# An antibody Fv against an RNA polymerase alpha C-terminal domain-containing protein

The target ends in a phenylalanine, an aromatic ring on a short tail beside a group of helices. It comes from an RNA polymerase alpha subunit C-terminal domain-containing protein of Sphingobacterium, and the binder is an antibody Fv. Every structure and outcome here comes from prediction rather than measurement, so effects on binding are informed guesses at best.

Target sequence: MKEFEIDIYLEGVKTRINLRKMDYTSLRNLSLKLQRLLGDNRYIHELVLESDLFYFRQELSGKTVSALHKNGIITVADLMACSYGDLAAIGGLGNKSLSEISGFVKELGKWPIEF

Starting design: VH: QVHLVQSGSELKKPGASVKVSCKASGYTSYIRFYKWVRQAPGQGLEWMGWINTKTGEPAYAQGFTGRFVFSLDTSVDTAFLEISSLKTEDTGIYYCATNALERSSDPDYPYTSRPVWGRGTLVTVSS VL: QSVLTQPPSASGTPGQSVNISCSGSSSNIGSNYVYWYQQLPGTAPKLLIYRNDERPSGVPDRFSGSKSDTSASLAISGLRSEDEADYYCATYDSGTGTVLFGGGTKLTVL

Co-folded model of the target and the binder:
Amino acid sequence: MKEFEIDIYLEGVKTRINLRKMDYTSLRNLSLKLQRLLGDNRYIHELVLESDLFYFRQELSGKTVSALHKNGIITVADLMACSYGDLAAIGGLGNKSLSEISGFVKELGKWPIEF
Amino acid sequence: QVHLVQSGSELKKPGASVKVSCKASGYTSYIRFYKWVRQAPGQGLEWMGWINTKTGEPAYAQGFTGRFVFSLDTSVDTAFLEISSLKTEDTGIYYCATNALERSSDPDYPYTSRPVWGRGTLVTVSS
Amino acid sequence: QSVLTQPPSASGTPGQSVNISCSGSSSNIGSNYVYWYQQLPGTAPKLLIYRNDERPSGVPDRFSGSKSDTSASLAISGLRSEDEADYYCATYDSGTGTVLFGGGTKLTVL
Repeated sequence: MKEFEIDIYLEGVKTRINLRKMDYTSLRNLSLKLQRLLGDNRYIHELVLESDLFYFRQELSGKTVSALHKNGIITVADLMACSYGDLAAIGGLGNKSLSEISGFVKELGKWPIEF
Repeated sequence: QVHLVQSGSELKKPGASVKVSCKASGYTSYIRFYKWVRQAPGQGLEWMGWINTKTGEPAYAQGFTGRFVFSLDTSVDTAFLEISSLKTEDTGIYYCATNALERSSDPDYPYTSRPVWGRGTLVTVSS
Repeated sequence: QSVLTQPPSASGTPGQSVNISCSGSSSNIGSNYVYWYQQLPGTAPKLLIYRNDERPSGVPDRFSGSKSDTSASLAISGLRSEDEADYYCATYDSGTGTVLFGGGTKLTVL
């Protein structure tokens, strides 16, 4: 099980950060800066993948996140493991919510392949 | 990679029950749905529905809401399809499928979701 | 009734091109992504085309998909004997709340 608490050592000083409690803008900015620094965006995407969908409230409405949560789809990884057909079949997701999800997932990876 | 291994062929009489298993192996932590598809002999594919691995709740397509039961044993990454009161028209191949979240070699899209299918389980119902 | 209609059969000779049609409605093909599967004899279906016209890694570019209005088409150019298989279109149907498969097209390569 991945934990989203990390210890950061800067000049010998330890600081503990809980990545799940960062707002989306801060998390996105950190992701972009790390991507540039390391040149390997797979690490950054894994951190985002384990993030609760609640932290992406600028892209996903509260109604959309609530419906996903009710169906056990909690993290970005959970969402990206669903096909379009899976998502369309769960309750509470209308065409507007599915459009939100489609746009969001396209930014993080390829849209889930229909079964 | 994720693989789905299905149980072997079944020969049953009308009125009996059958339970088909679908065991996932590989990087299974991102499996969220198991899907079931039927194919009668010489016929096309027919969507039966799915089961949510997080809630345990199944969803059935129209026509599959009676004698068909989806279930899970998450301790061994296995999905089950049980068919009760078997009829001769239940004869066919039953596929399980899932979407696996996997690493991609594309640097712009380091993760992708791809379908994975079991090889199918033949269920034959004859008197 | 919500149905995806495909011709039951198609044929061609090696090197030719063939198109396989899939007709639906506004509640399925008209509003949702279309997928195409190849099923070789005795095997599970294999994804050929997703999201109307995209190919998974490992699928040759002689397979292509398109969609217009409420119809979709799978084109296979440069036919080979190994292309002899059943081909299915699939999509979500908002009218029934379920995934639909087409009836399938048996492709024969003569």

Numbering runs sequentially along each chain and follows no antibody scheme. Binder residues are labelled heavy-chain or light-chain, and all others belong to the target. Each mutant is compared with the parent sequence, the best design so far.

In the starting model, the terminal Phe115 lies between the two antibody chains. CDR-H1 and CDR-H2 cover the surface from Asn71 to Ile90, while CDR-H3 reaches the helix carrying His45, Glu46 and Leu49.

## The surface around Asp86 and Ala88

The first mutant changes light-chain tyrosine 92 to histidine, and it ranks about level with the parent sequence. The tyrosine, in CDR-L3, rests against target Ala88 and hydrogen bonds to its backbone. Histidine gives up that bond but touches both Ala88 and Ala89, while light-chain Asn32 stops packing against Tyr84. The changes may offset one another, or the bond may be worth little. The edit is not kept.

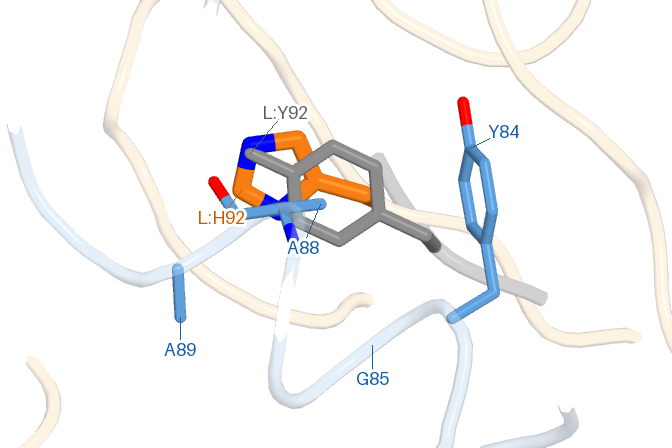
Light-chain tyrosine 92 to histidine, with the old side chain in gray, the new one in orange, and target Tyr84, Gly85, Ala88 and Ala89 in blue. Each close-up shows one of several predicted models, with close polar atoms joined by dashes; only those that persist from model to model count as bonds in the text.

With heavy-chain phenylalanine 33 to valine, the modelled interface deteriorates sharply. This CDR-H1 ring lies across target Ile73, Cys82 and Asp86. The mutant cannot be placed on the target with confidence, so there are no new contacts to trust. Valine is also hydrophobic but much shorter, which suggests that this patch needs the reach and broad face of a ring. Phenylalanine stays.

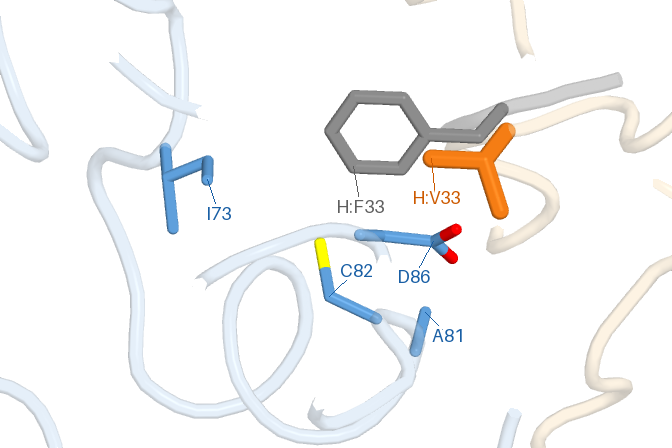
Heavy-chain phenylalanine 33 to valine, with target Ile73, Ala81, Cys82 and Asp86.

Changing light-chain tyrosine 92 to arginine gives what is expected to be a stronger binder. Arginine keeps the contact with Ala88 but, like histidine, loses the backbone hydrogen bond and the packing of light-chain Asn32 on Tyr84. These contacts do not explain the gain. One possibility is that a long, positively charged side chain suits the neighbourhood of the acidic Asp86 better than either ring. This mutant becomes the parent sequence.

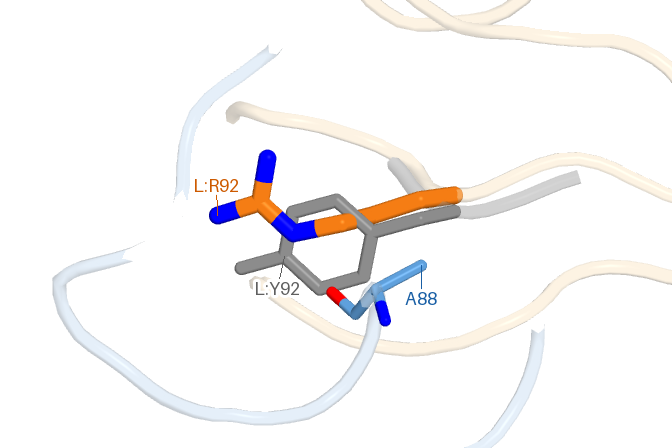
Light-chain tyrosine 92 to arginine beside target Ala88, with the old binder overlaid on the new pose.

## The edges of the site, at Arg42 and Ser102

Heavy-chain proline 110 to tyrosine ranks worse. The proline, in CDR-H3, sits against target His45. Tyrosine adds packing with Arg42 and Glu46 and a hydrogen bond to Arg42, and light-chain Tyr50 picks up Pro112. However, heavy-chain Ser113, Pro115 and Trp117 lose their contacts with target Pro112, Ile113 and Phe115, respectively. The bulky ring may buy its local contacts by disturbing the fit along the tail, and the edit is dropped.

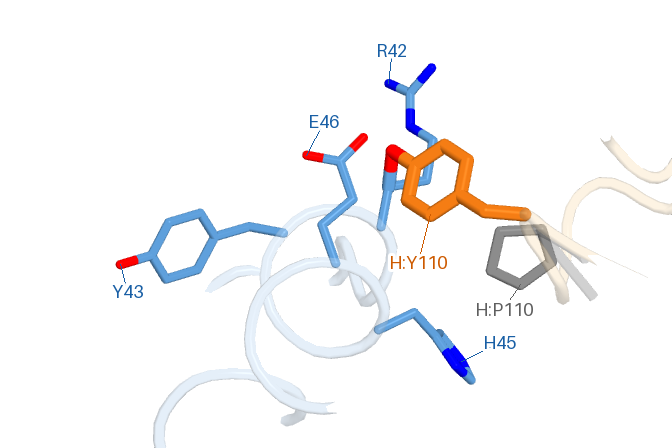
Heavy-chain proline 110 to tyrosine, with target Arg42, Tyr43, His45 and Glu46.

The mutant with light-chain arginine 51 to serine is predicted to be a weaker binder. In the parent sequence this CDR-L2 arginine hydrogen bonds to target Ser102, whereas the serine makes no consistent contact. It is probably too short to bridge the gap, so arginine is retained.

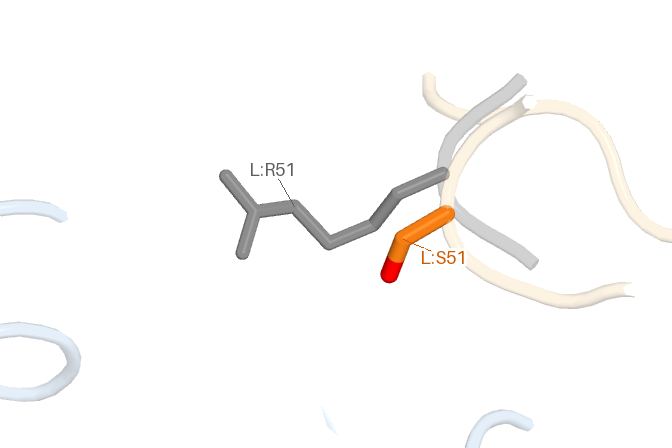
Light-chain arginine 51 to serine, with the old binder overlaid on the new pose and no target residue near enough to draw.

## The patch from Asn71 to Cys82

When the edit is heavy-chain arginine 32 to glutamine, the modelled interface improves. The arginine, in CDR-H1, forms a salt bridge with target Asp78. Glutamine instead hydrogen bonds to the backbone of Asn71 and lies against Ile73 and Cys82, and the binder shifts on the target.

Asp78 now pairs with heavy-chain Lys54, while heavy-chain Trp50 gains Ile90 and heavy-chain Tyr109 trades Gly109 for Trp111. Heavy-chain Trp47 and Ser113 lose their packing on the tail. A shorter, neutral amide plausibly fits this partly hydrophobic patch better, and giving up a salt bridge may cost little when another residue takes it over. The glutamine is carried forward.

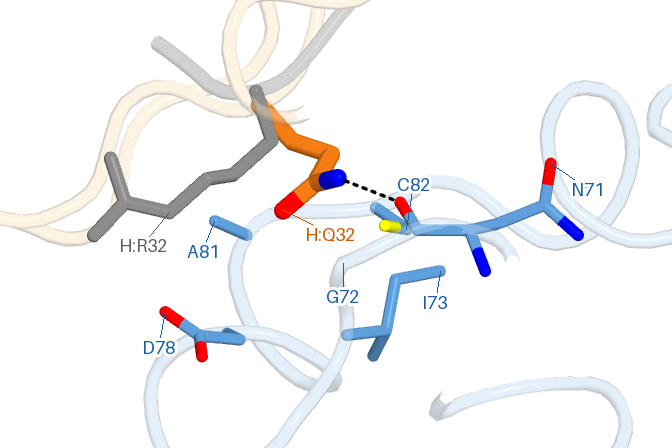
Heavy-chain arginine 32 to glutamine, with target Asn71, Gly72, Ile73, Asp78, Ala81 and Cys82.

## CDR-H3 along Asn41 to Leu49 and Met80

Heavy-chain aspartate 108 to arginine leaves the ranking essentially unchanged. The aspartate only grazes target Asn41 and His45, and arginine finds no lasting partner. Elsewhere there are gains, such as heavy-chain Trp47 on Phe115, and losses, such as heavy-chain Phe33 on Ile90. Tolerance of a full charge reversal suggests that this side chain mostly faces solvent. The parent sequence stands.

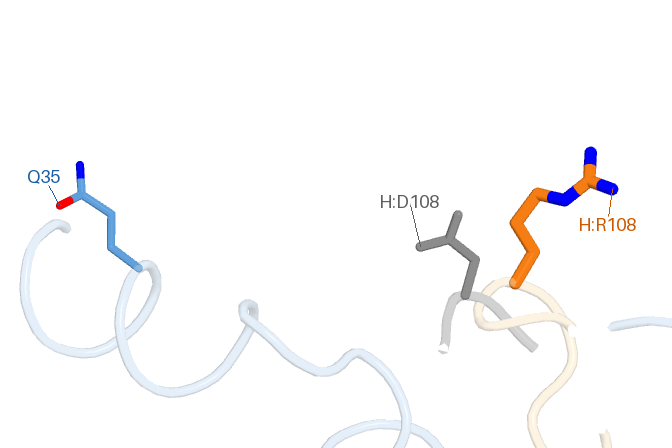
Heavy-chain aspartate 108 to arginine, with target Gln35.

For heavy-chain proline 110 to alanine, the modelled interface is neither better nor worse. Alanine keeps the contact with His45 and adds Arg42. Taken with the tyrosine mutant, this suggests that the position needs a compact residue more than it needs proline's rigidity. The edit is not adopted.

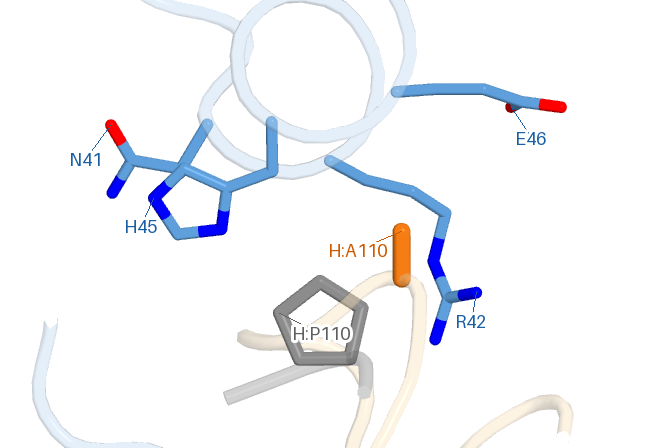
Heavy-chain proline 110 to alanine, with target Asn41, Arg42, His45 and Glu46.

Heavy-chain leucine 101 to glutamine is expected to make a far weaker binder. The leucine nestles among target Leu49, Ala77 and Met80, all nonpolar. Glutamine leaves them and touches only Ala81. Heavy-chain Lys35, Ala97 and Asn99 gain contact with Phe115, but the heavy-chain Lys54 salt bridge to Asp78 disappears. The two side chains are similar in size, so polarity is the likely problem: an amide gives up water to enter a greasy pocket and finds little to bond with. Leucine remains.

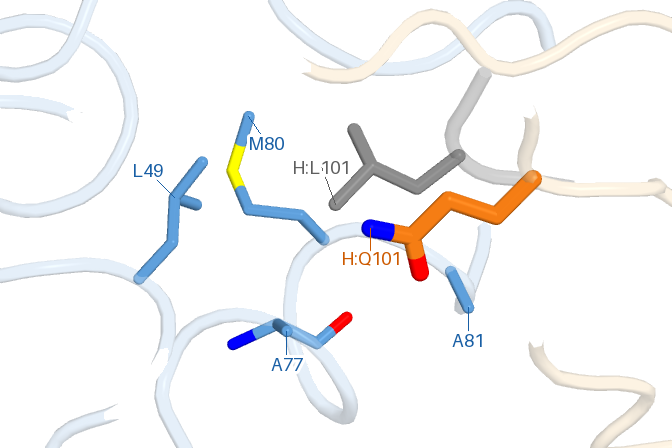
Heavy-chain leucine 101 to glutamine, with target Leu49, Ala77, Met80 and Ala81.

With heavy-chain proline 107 to asparagine, the mutant ranks much as the parent sequence does. Proline brushes target Asn41, and asparagine brushes Arg42 and His45 as well. Such glancing contacts appear to count for little, and the edit is set aside.

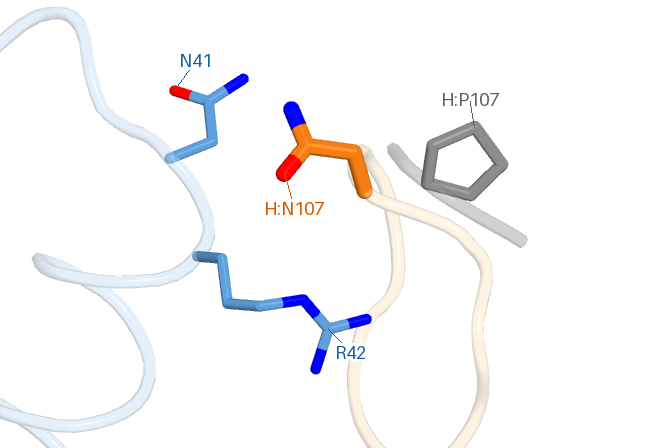
Heavy-chain proline 107 to asparagine, with target Asn41 and Arg42.

## The tail, from Lys110 to Phe115

The next mutant combines heavy-chain tyrosine 109 to aspartate, serine 113 to threonine and proline 115 to phenylalanine, and it ranks better. Heavy-chain Tyr109 lies along target Lys110, Trp111 and Pro112, contacts that aspartate does not keep. Heavy-chain Ser113 touches Ile113 and hydrogen bonds to the backbones of Met80 and Glu114, whereas threonine only skims Met80 and Pro112. Heavy-chain Pro115 hardly reaches Glu114, but the new phenylalanine packs against the target's own Phe115.

Heavy-chain Trp47 also regains Phe115, heavy-chain Tyr111 gains His45 and light-chain Tyr35 gains Glu114, while light-chain Arg51 and Pro56 lose contact with the tail. Better enclosure of the terminal ring is an attractive explanation, but no edit is tested alone, so none can take the credit. All three enter the parent sequence.

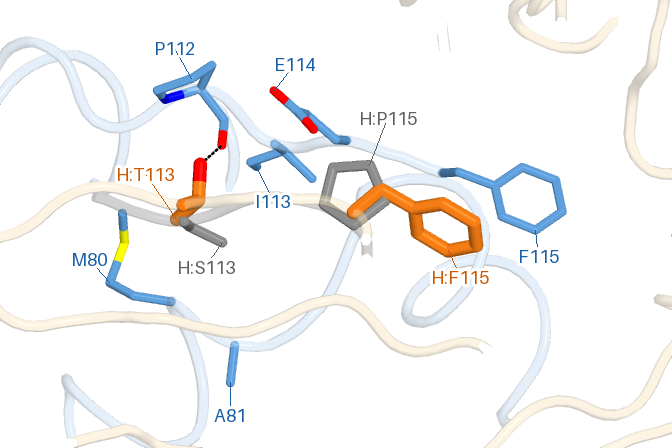
Heavy-chain serine 113 to threonine and proline 115 to phenylalanine, with target Met80, Ala81, Pro112, Ile113, Glu114 and Phe115.

Another mutant combines heavy-chain glutamate 57 to lysine, aspartate 108 to arginine and phenylalanine 115 to glutamate, and the modelled interface deteriorates badly. Heavy-chain position 57, in CDR-H2, has no stable target contact before or after, and position 108 grazes Asn41 either way. The new glutamate loses the packing on target Phe115, as do light-chain Tyr35, Tyr37 and Val99.

Suspicion falls on that glutamate, which puts a negative charge beside a hydrophobic ring, the acidic Glu114 and the end of the chain. The arginine edit is neutral in an earlier parent sequence, but the combination still prevents firm blame. None of these edits is kept.

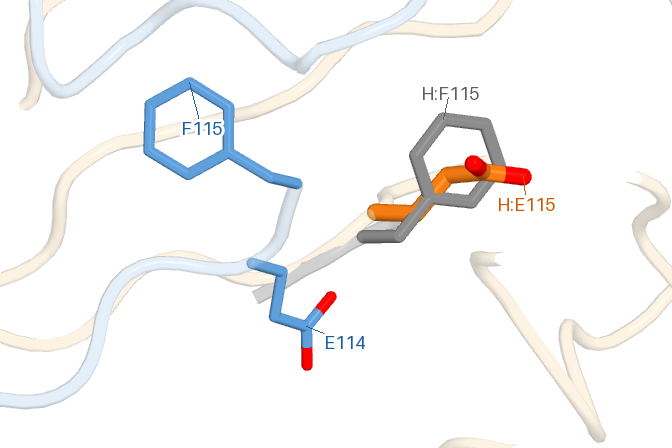
Heavy-chain phenylalanine 115 to glutamate, with target Glu114 and Phe115.

## The rims of CDR-H3 and CDR-L3

Heavy-chain aspartate 108 to serine makes no appreciable difference to the ranking. The faint contact with Asn41 goes, and nothing replaces it. Acidic, basic and small polar residues thus fare alike here, as expected of an exposed position. Aspartate stays.

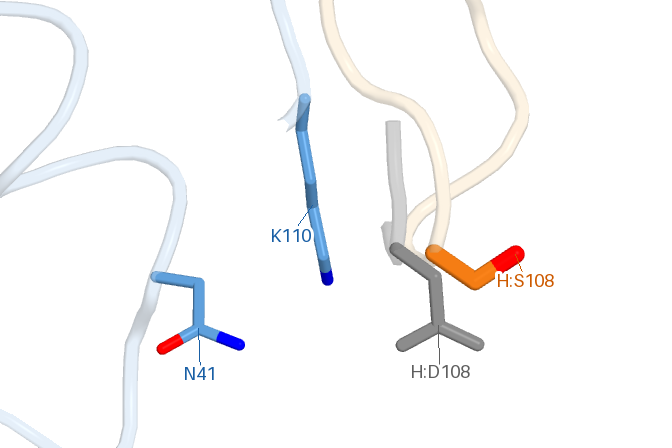
Heavy-chain aspartate 108 to serine, with target Asn41 and Lys110.

Light-chain threonine 98 to valine is predicted to bind about as well as the parent sequence. Neither side chain holds a contact with the target, so replacing a hydroxyl with a methyl at this CDR-L3 position probably goes unfelt at the interface. The edit is not retained.

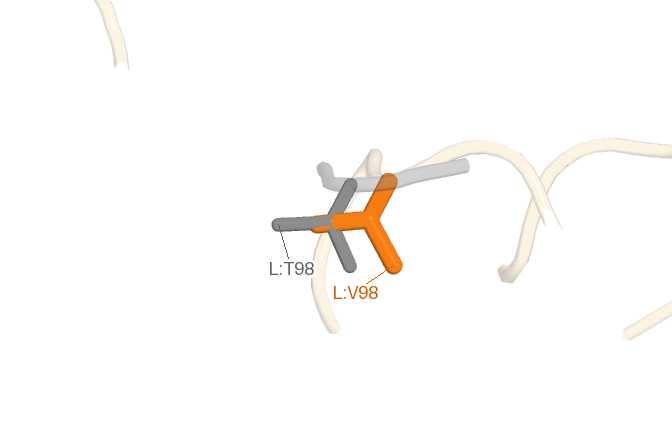
Light-chain threonine 98 to valine, with no target residue within drawing range.

## The whole interface

The best design carries light-chain Arg92 and heavy-chain Gln32, Asp109, Thr113 and Phe115. It ranks far better than the start, although its predicted interface is only moderately confident. In this model light-chain Arg92 forms a salt bridge with Asp86 and a hydrogen bond to the Gly85 backbone, which fits the earlier guess about charge.

Final design: VH: QVHLVQSGSELKKPGASVKVSCKASGYTSYIQFYKWVRQAPGQGLEWMGWINTKTGEPAYAQGFTGRFVFSLDTSVDTAFLEISSLKTEDTGIYYCATNALERSSDPDDPYTTRFVWGRGTLVTVSS VL: QSVLTQPPSASGTPGQSVNISCSGSSSNIGSNYVYWYQQLPGTAPKLLIYRNDERPSGVPDRFSGSKSDTSASLAISGLRSEDEADYYCATRDSGTGTVLFGGGTKLTVL

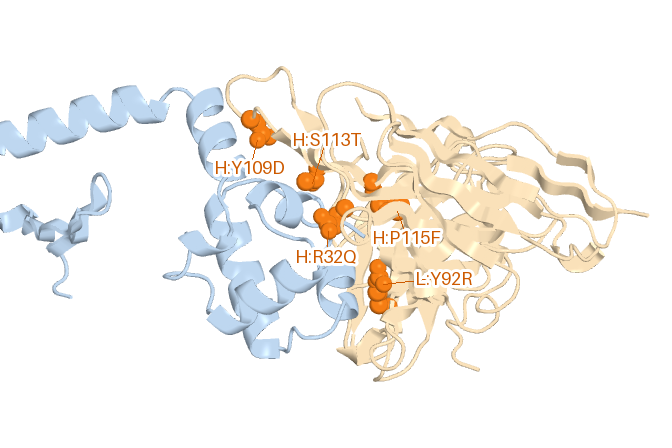
The final complex, with the target in pale blue, the binder in pale orange and the side chains that differ from the start as orange spheres.

The predictions favor a binder built on three hydrophobic contacts. Heavy-chain position 101 wants a nonpolar side chain such as leucine against Leu49, Ala77 and Met80. Heavy-chain position 33 wants a large ring, which ends up on Asp86 and Ile90. Target Phe115 appears best enclosed by heavy-chain Trp47 and Phe115 and light-chain Tyr35, Tyr37 and Val99, though that evidence comes from combined edits.

Around these, the models favor a neutral amide at heavy-chain position 32 and arginine at light-chain positions 51 and 92, with heavy-chain Lys35, Lys54 and Arg103 meeting Asp86, Asp78 and Glu46. Heavy-chain positions 107 and 108 and light-chain position 98 tolerate the substitutions tried. The predictions argue against shrinking heavy-chain Phe33, making heavy-chain position 101 polar, adding bulk at heavy-chain position 110 and, more tentatively, placing an acid beside the target's terminal phenylalanine.